# Mutating a nanobody against a carrier domain

Target sequence: MSSIEMVEDIKRLIIELKPEVAGKVNDEARLQSEIGLTSVEIIDLVIAAEDEFEIEIPDDDTGELMDATVLDLALRVKSLISV

Starting nanobody (VHH): QVQLVESGGGLVQAGDSLTLSCAASGRTDSIYVMGWFRQHPGKEREFVASIHLRSRKAYYADSVKGRFTISRDDVKNMVYLQMNSLKPEDTAVYYCAASESKYLFDSESQVDYWGQGTQVTVSS

Structure prediction before any mutation:
Amino acid sequence: MSSIEMVEDIKRLIIELKPEVAGKVNDEARLQSEIGLTSVEIIDLVIAAEDEFEIEIPDDDTGELMDATVLDLALRVKSLISV
Amino acid sequence: QVQLVESGGGLVQAGDSLTLSCAASGRTDSIYVMGWFRQHPGKEREFVASIHLRSRKAYYADSVKGRFTISRDDVKNMVYLQMNSLKPEDTAVYYCAASESKYLFDSESQVDYWGQGTQVTVSS
């Protein structure tokens, strides 16, 4: 899976979770401070990514991802896919 | 079609620890999230903690963060609330809650199933 495809998948997951932020979602947008996801919504996004890509995102990484960009999250998810 | 049964409530002193358990039975394969709310006398239920059963990721109310831990064992239908450093203001009826939504809950409106509650009383 390419980085471009992963970023588009992460954007889709964000919009499914919180449709009202769709206009704020871009590769360089920060999840919390720019898109406006709450802490529980970011945890839900991480869970959705784990389920979608059949990966485990460690709790330490989840804390680091709280105000990461969409791209940062996509690259982290891609790095955890072992195939 | 889901029944939730809480246990482990009781009377303790401030500073003590207590563990609550919740057993889910019935058609539990549609349950993704479980958690706890509490109700002080004369107040509405307030959120305490929720956990996504498969991922084990959890979310906590600010008032209990760092003192309470929600967990599940390897058996899908048991959830625990470890309550440390208890304060008199933690005195409440604690309700187990469950949801068929894949998203963590933090409000009553997101909950599909409730237990009957277990009393926790913390004396000073």
């Amino acid at each position: 899976m390419s980085s471009i495809e992963m970023v588009e998948d992460i954007k889709r997951l964000i919009i499914e979770l919180k449709p009202e932020v769709a206009g704020k979602v871009n590769d360089e947008a920060r999840l919390q401070s720019e898109i406006g996801l709450t802490s529980v919504e970011i945890i839900d996004l991480v869970i959705a990514a784990e389920d979608e890509f059949e990966i485990e995102i460690p709790d330490d990484d989840t804390g680091e991802l709280m105000d990461a960009t969409v791209l940062d999250l996509a690259l982290r998810v891609k790095s955890l896919i072992s195939v | 079609q889901v029944q939730l049964v809480e246990s482990g409530g009781g009377l303790v002193q401030a500073g003590d620890s207590l563990t609550l358990s919740c057993a889910a039975s019935g058609r539990t394969d549609s349950i993704y999230v479980m958690g706890w709310f509490r109700q002080h006398p004369g107040k509405e239920r307030e959120f305490v903690a929720s956990i996504h059963l498969r991922s084990r990721k959890a979310y906590y109310a600010d008032s209990v963060k760092g003192r309470f831990t929600i967990s599940r064992d390897d058996v899908k239908n048991m959830v625990y609330l470890q309550m440390n450093s208890l304060k008199p203001e933690d005195t409440a009826v604690y309700y187990c809650a469950a949801s068929e939504s894949k998203y963590l809950f933090d409000s009553e409106s997101q909950v599909d199933y409730w237990g009957q509650g277990t009393q926790v009383t913390v004396s000073s």

The target was a carrier domain-containing protein from an Acidobacteriota bacterium, possibly just one domain of it. Nothing was tested at the bench, so all structures and effects on binding are model predictions. Residues are numbered sequentially along each chain, not by an antibody scheme.

The site was mostly helical, with hydrophobic side chains lying among acidic ones. From the binder's CDR2, His52 rested on target Ile47, Arg54 formed a salt bridge with target Asp51, and Tyr59 covered target Val40 and Ile43. Binder Lys57 lay across target Ile43, Val46 and Ile47, paired with target Glu50 and Asp59, and hydrogen-bonded to the backbone of target Ile57. From CDR3, Tyr103 leaned on target Leu17 and Asp44, while Leu104 met target Val40, Ile43 and Ile47 and used its own backbone to hydrogen-bond to Asp44.

All mutations were in the binder. Each variant was built on and compared with the baseline, the best design up to that point.

## 1. Tyr32His

The calculation was indifferent to Tyr32His. Neither ring made lasting contact with the target from this CDR1 position, and the starting design remained the baseline.

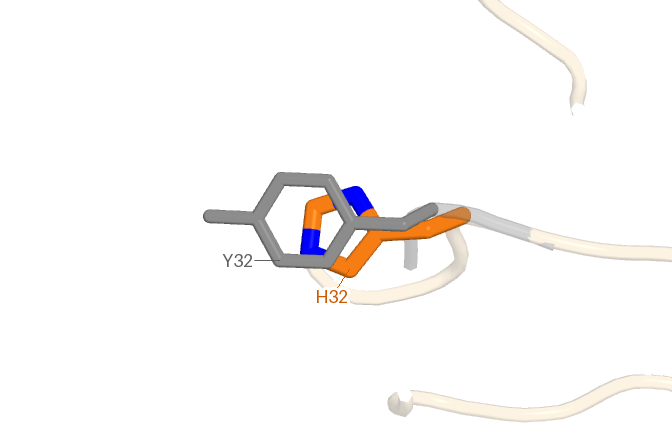
Tyr32His, with the old side chain gray and the new one orange; target residues, blue in close-ups, are too distant to appear here. These views use one predicted model apiece and draw its polar contacts as dashes; some don't hold up in repeat predictions, and the text doesn't count them.

## 2. Glu108Pro

Glu108Pro was neither favored nor disfavored. It removed a charge and put a rigid residue into CDR3, but the position had no persistent target partner before or after. Glu108 stayed.

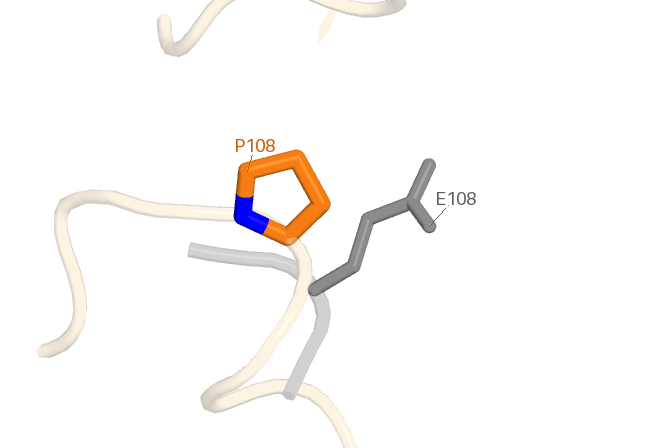
Glu108Pro, with no target residue near enough to draw.

## 3. Ile31Val and Arg54Lys

Together, Ile31Val and Arg54Lys were favored by the calculation, and both entered the baseline. Position 31 in CDR1 stayed off the interface, while lysine at 54 preserved the positive charge and the salt bridge to target Asp51. These unchanged contacts did not explain the gain, and neither mutation could be credited alone.

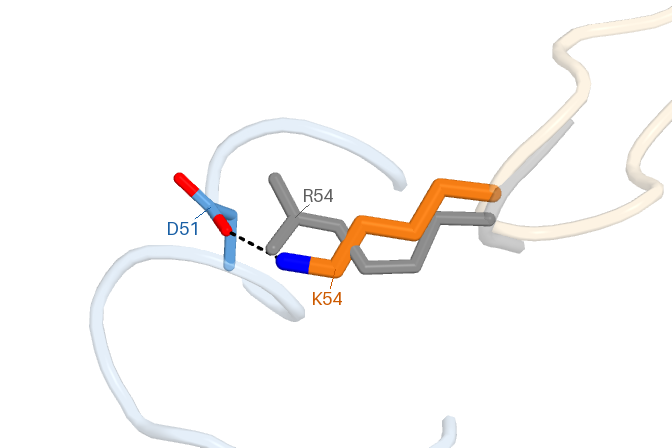
Arg54Lys beside target Asp51.

## 4. Leu104Arg

Leu104Arg was strongly disfavored. Leucine had fitted against target Val40, Ile43 and Ile47, whereas the arginine variant could not be placed reliably on the target. A long, charged side chain probably suited this nonpolar patch poorly, and Leu104 was retained.

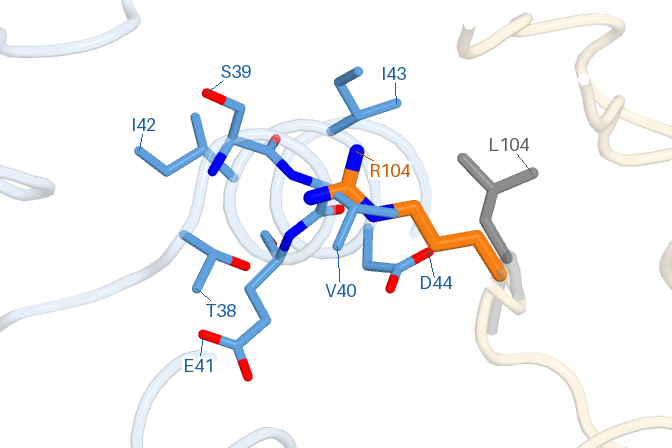
Leu104Arg laid onto the earlier design's pose, with target residues Thr38 through Asp44.

## 5. Tyr103Phe

The calculation strongly disfavored Tyr103Phe, so tyrosine stayed. Phenylalanine met target Leu17 and Asp44 just as tyrosine had, leaving no explanation in the contacts. The only chemical difference was the missing hydroxyl, which suggested that a polar tip mattered near the acidic Asp44.

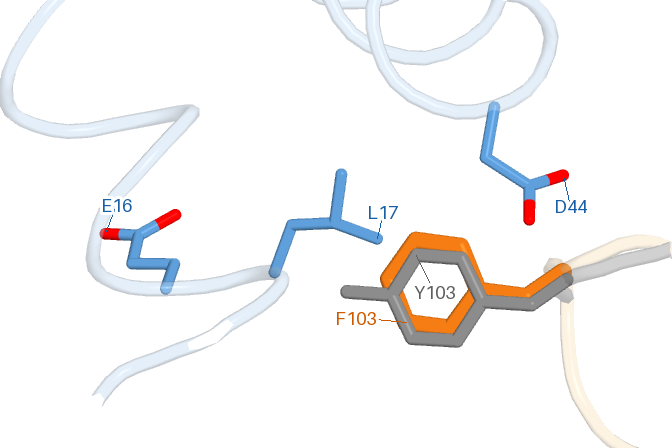
Tyr103Phe with target Glu16, Leu17 and Asp44.

## 6. Tyr103Ile

Tyr103Ile was disfavored and set aside. The shorter, branched side chain still touched target Asp44 but no longer reached target Leu17, and binder Lys57 lost its packing against target Glu50. Reach alone could not account for the preferences at 103, since phenylalanine had kept both partners and fared worse.

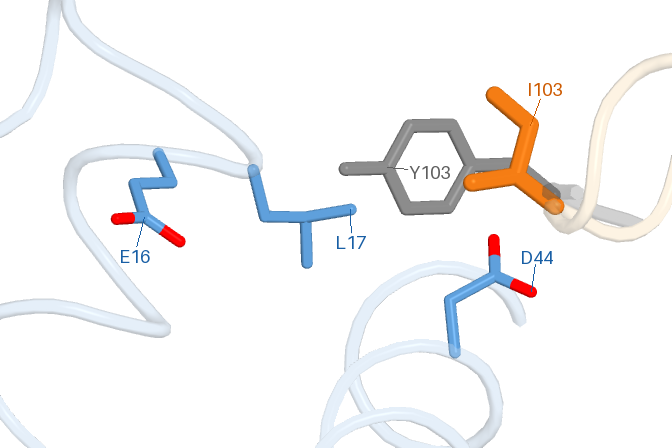
Tyr103Ile near target Glu16, Leu17 and Asp44.

## 7. Tyr59Ser

Tyr59Ser was heavily disfavored by the calculation. The tyrosine ring had covered target Val40 and Ile43, while the small, polar serine only grazed Val40. Losing that hydrophobic cover was the likely cost, and the baseline kept Tyr59.

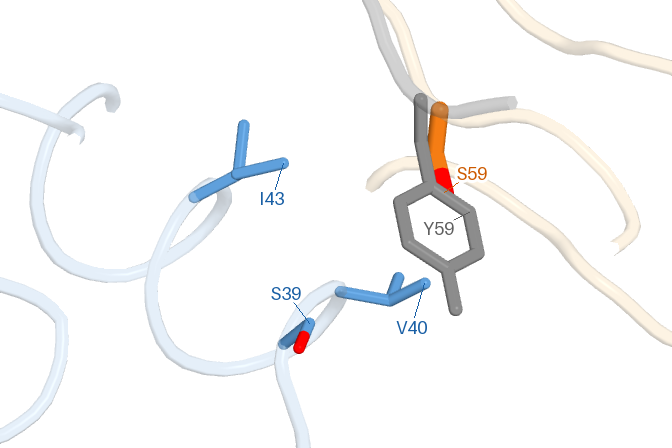
Tyr59Ser facing target Ser39, Val40 and Ile43.

## 8. Ser55Trp and Leu104Asn

The pairing of Ser55Trp with Leu104Asn was strongly disfavored and dropped. Binder Ser55 in CDR2 had rested on target Ile47; tryptophan instead spread over target Glu50, Asp51, Glu54, Ile55 and Glu56, hydrogen-bonding to Asp51. Binder Asn104 kept the backbone hydrogen bond to target Asp44 and added another, but gave up all of leucine's hydrophobic contacts.

The nanobody also shifted, and its Lys57 no longer lay against target Ile43, Val46 or Glu50. The new contacts apparently could not repay the lost packing, although the two mutations' effects were not separable.

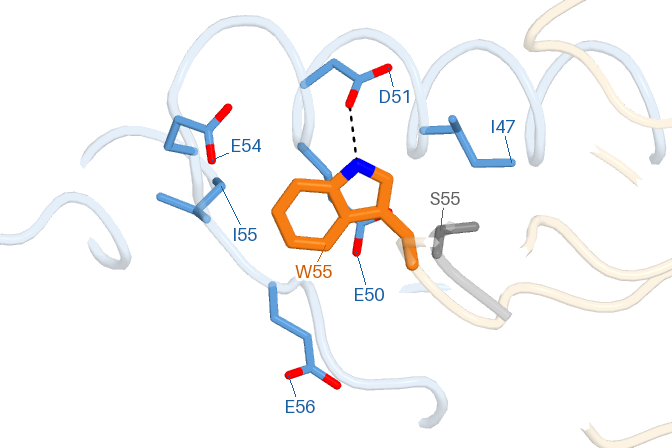
Ser55Trp with target Ile47, Glu50, Asp51, Glu54, Ile55 and Glu56.

## 9. Asp106Thr

The calculation favored Asp106Thr, which joined the baseline. Aspartate at this CDR3 position had only brushed target Val40, whereas threonine settled against it. Threonine's methyl group plausibly made a better neighbor for valine, and removing a negative charge near an acidic surface may also have helped.

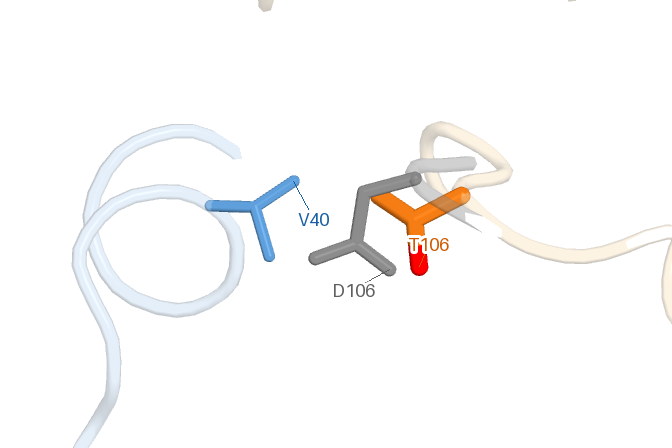
Asp106Thr next to target Val40.

## 10. Leu104Tyr and Thr106Ile

Leu104Tyr with Thr106Ile was disfavored by a wide margin, and neither was kept. In the baseline, binder Leu104 touched target Val40 and Ile43, with binder Thr106 also on Val40. The variant had no dependable predicted placement. Two larger side chains may have crowded the patch, though either could have been responsible.

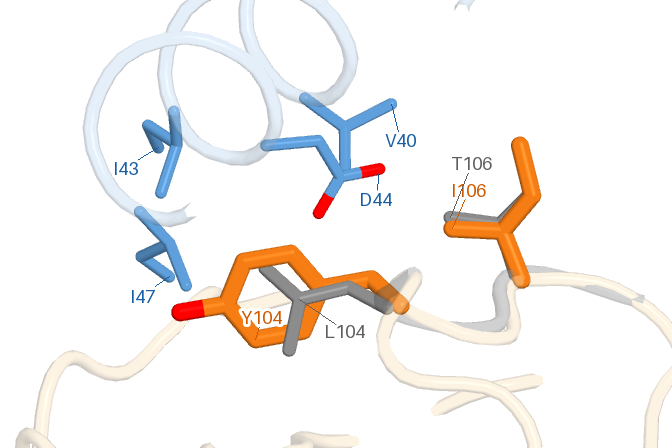
Leu104Tyr and Thr106Ile with target Val40, Ile43, Asp44 and Ile47.

## 11. His52Val and Lys57Arg

His52Val plus Lys57Arg was strongly disfavored, leaving the baseline unchanged. Binder His52 had leaned on target Ile47, and binder Lys57 had combined packing, salt bridges and a hydrogen bond. With both replaced, the model found no convincing arrangement for the complex. Conserving the charge at 57 was not enough in this pair, but arginine was not tried alone.

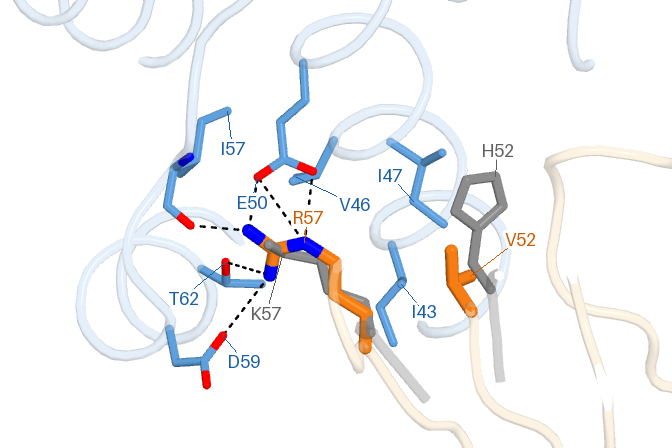
His52Val and Lys57Arg among target residues including Ile43, Ile47, Glu50 and Asp59.

## 12. Ser55Ala and Tyr59Trp

Ser55Ala with Tyr59Trp came out about level with the baseline and was not adopted. Alanine sat against target Ile47, where serine had only skimmed Ile47 and Glu50. Tryptophan reached target Ser39, Val40 and Ile43, while tyrosine in this baseline touched just Val40. A larger aromatic ring therefore seemed tolerated, although the added contact brought no net predicted benefit.

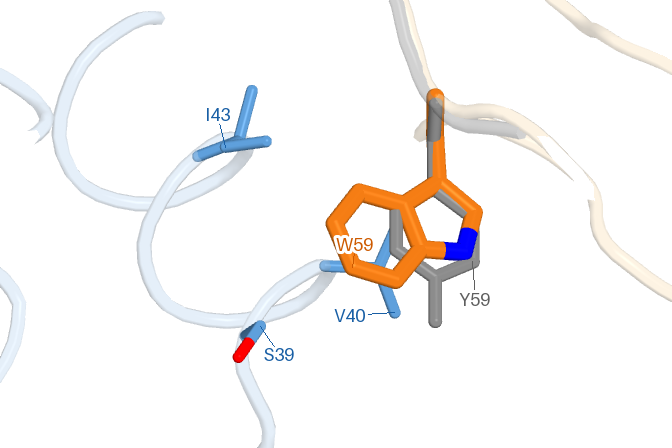
Tyr59Trp beside target Ser39, Val40 and Ile43.

## 13. Lys57Phe and Tyr59Lys

The calculation heavily disfavored Lys57Phe combined with Tyr59Lys, and both were discarded. No trustworthy model of the complex emerged. Phenylalanine could not replace lysine's salt bridges to target Glu50 and Asp59, and the new lysine brought a charge to a position that had faced target Val40. Either mismatch could have contributed.

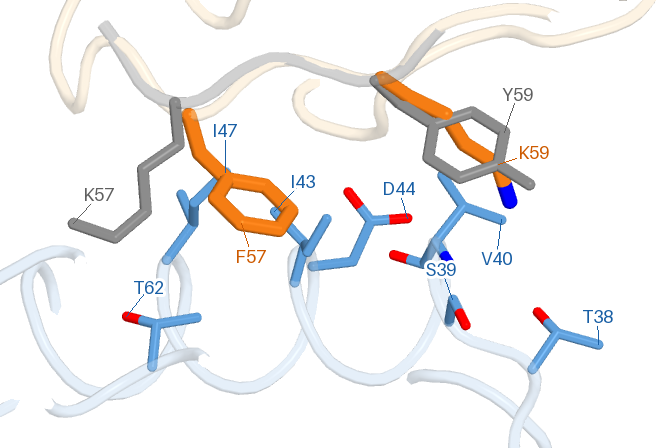
Lys57Phe and Tyr59Lys laid onto the earlier design's pose, with target residues including Val40, Ile43, Ile47 and Thr62.

## 14. Tyr103Leu and Thr106Met

Tyr103Leu and Thr106Met together were strongly disfavored and not carried forward. Leucine kept contact with target Asp44 but lost target Leu17, and methionine did not hold threonine's place on target Val40. Binder Phe105 picked up a contact with Val40, apparently too little to offset the changes at the mutated positions.

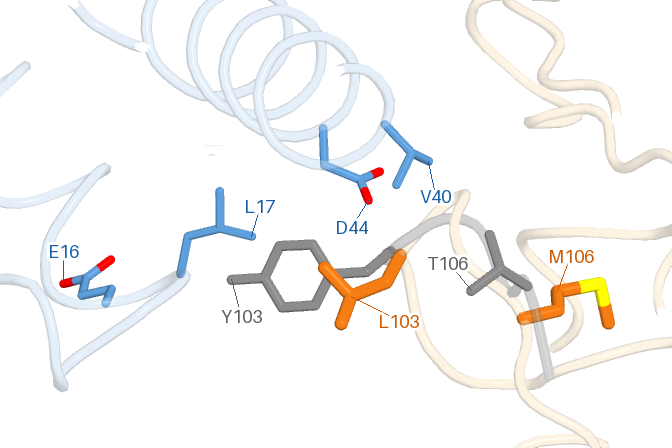
Tyr103Leu and Thr106Met with target Glu16, Leu17, Val40 and Asp44.

## 15. Lys54His and Leu104Met

The variant carrying Lys54His and Leu104Met was disfavored, so the baseline stood. Histidine, shorter and mostly uncharged, lost the salt bridge to target Asp51. Methionine lay against target Val40, Asp44 and Ile47 rather than Val40 and Ile43, and preserved the backbone hydrogen bond. The missing ion pair was a plausible cause, but a cost from methionine could not be excluded.

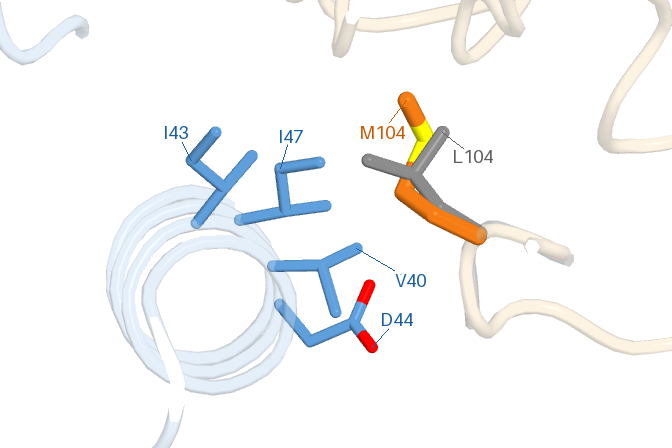
Leu104Met among target Val40, Ile43, Asp44 and Ile47.

## 16. His52Tyr and Lys54Glu

His52Tyr with Lys54Glu was strongly disfavored by the calculation and left behind. Tyrosine still met target Ile47, but glutamate found no stable partner. The nanobody moved, and its Lys57 lost touch with target Val46. Repulsion between the new glutamate and target Asp51 was a reasonable suspect, as was the bulkier ring at 52.

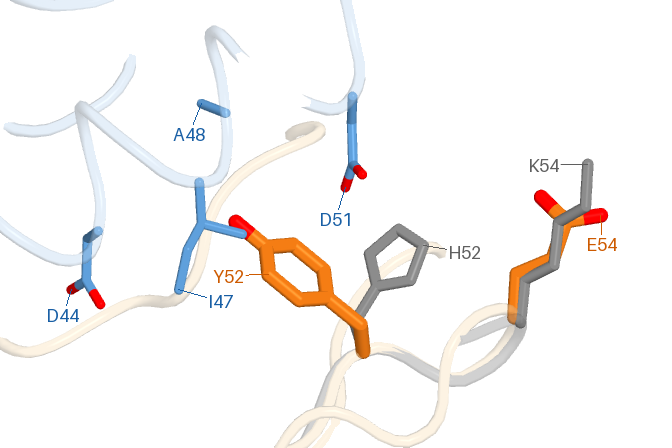
His52Tyr and Lys54Glu, with the old binder laid onto the new pose, near target Asp44, Ile47, Ala48 and Asp51.

## 17. Tyr103Arg

Tyr103Arg was favored by the calculation and became part of the baseline. Arginine preserved the packing against target Leu17 and Asp44, and added a hydrogen bond to the Leu17 backbone and a salt bridge with Asp44. This suggested a preference for a long side chain ending in a hydrogen-bond donor, which tyrosine and arginine offered and phenylalanine, isoleucine and leucine did not.

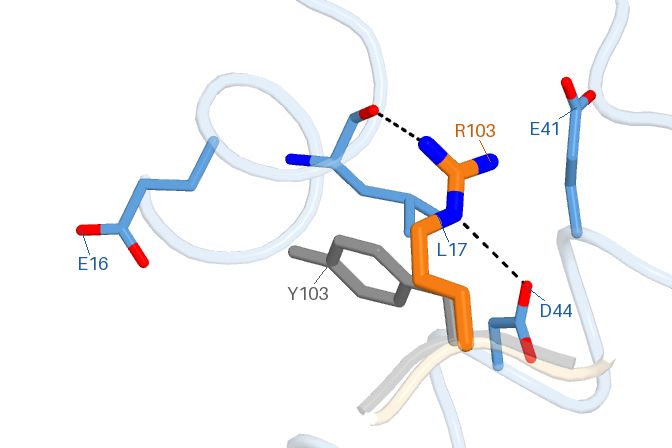
Tyr103Arg with target Glu16, Leu17, Glu41 and Asp44.

## 18. Lys57Phe

On its own, Lys57Phe was strongly disfavored, and lysine stayed. The ring touched target Ile43, Val46, Ile47, Glu50, Asp59 and Thr62, but both salt bridges and the hydrogen bond to target Ile57 were gone. Lysine probably suited this spot because its hydrocarbon stem covered the nonpolar residues while its charged tip satisfied the acids beyond.

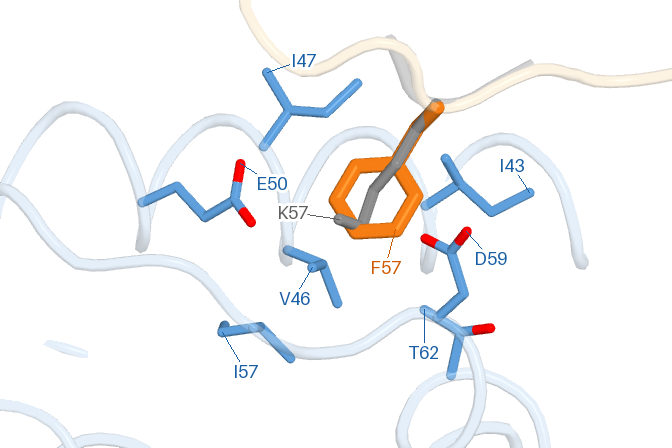
Lys57Phe with target Ile43, Val46, Ile47, Glu50, Ile57, Asp59 and Thr62.

## 19. Arg103Phe

The calculation disfavored Arg103Phe by a large margin, so arginine was retained. Phenylalanine still lay against target Leu17 and Asp44, but without the hydrogen bond or salt bridge. Binder Lys102 also lost a salt bridge to target Asp51. Packing alone again appeared insufficient at 103.

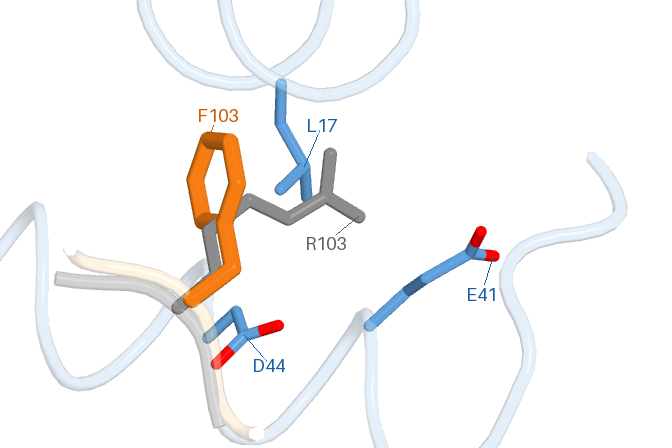
Arg103Phe beside target Leu17, Glu41 and Asp44.

## The resulting design

Best sequence overall: QVQLVESGGGLVQAGDSLTLSCAASGRTDSVYVMGWFRQHPGKEREFVASIHLKSRKAYYADSVKGRFTISRDDVKNMVYLQMNSLKPEDTAVYYCAASESKRLFTSESQVDYWGQGTQVTVSS

This design carried Ile31Val, Arg54Lys, Tyr103Arg and Asp106Thr. The calculation strongly favored it over the starting nanobody, and its interface was predicted with confidence.

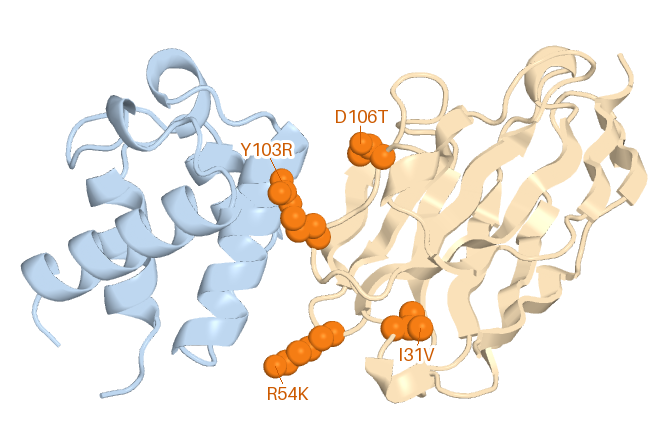
The whole final complex, with the target pale blue, the binder pale orange and side chains that differ from the start as orange spheres.

## What the predictions favored

The predictions favored a binder whose CDR2 and CDR3 covered target Val40, Ile43 and Ile47 with uncharged side chains. Leucine served at binder position 104, an aromatic ring at 59 and compact threonine at 106. Binder His52 added to that cover, although it was never changed alone.

Around this patch, they favored long, positively charged side chains. Binder Lys57 paired with target Glu50 and Asp59, binder Arg103 with target Asp44 and the Leu17 backbone, and binder Lys54 and Lys102 with target Asp51. The mutations at binder positions 32 and 108, away from the interface, made little difference.

The clearest choices to avoid in the binder were arginine at 104, serine at 59, phenylalanine at 57 and purely hydrophobic residues at 103. Paired mutations also cautioned against losing the positive charge at 54 or placing asparagine or tyrosine at 104. For predicted binding, matching each part of the site's chemistry seemed to matter more than touching more of it.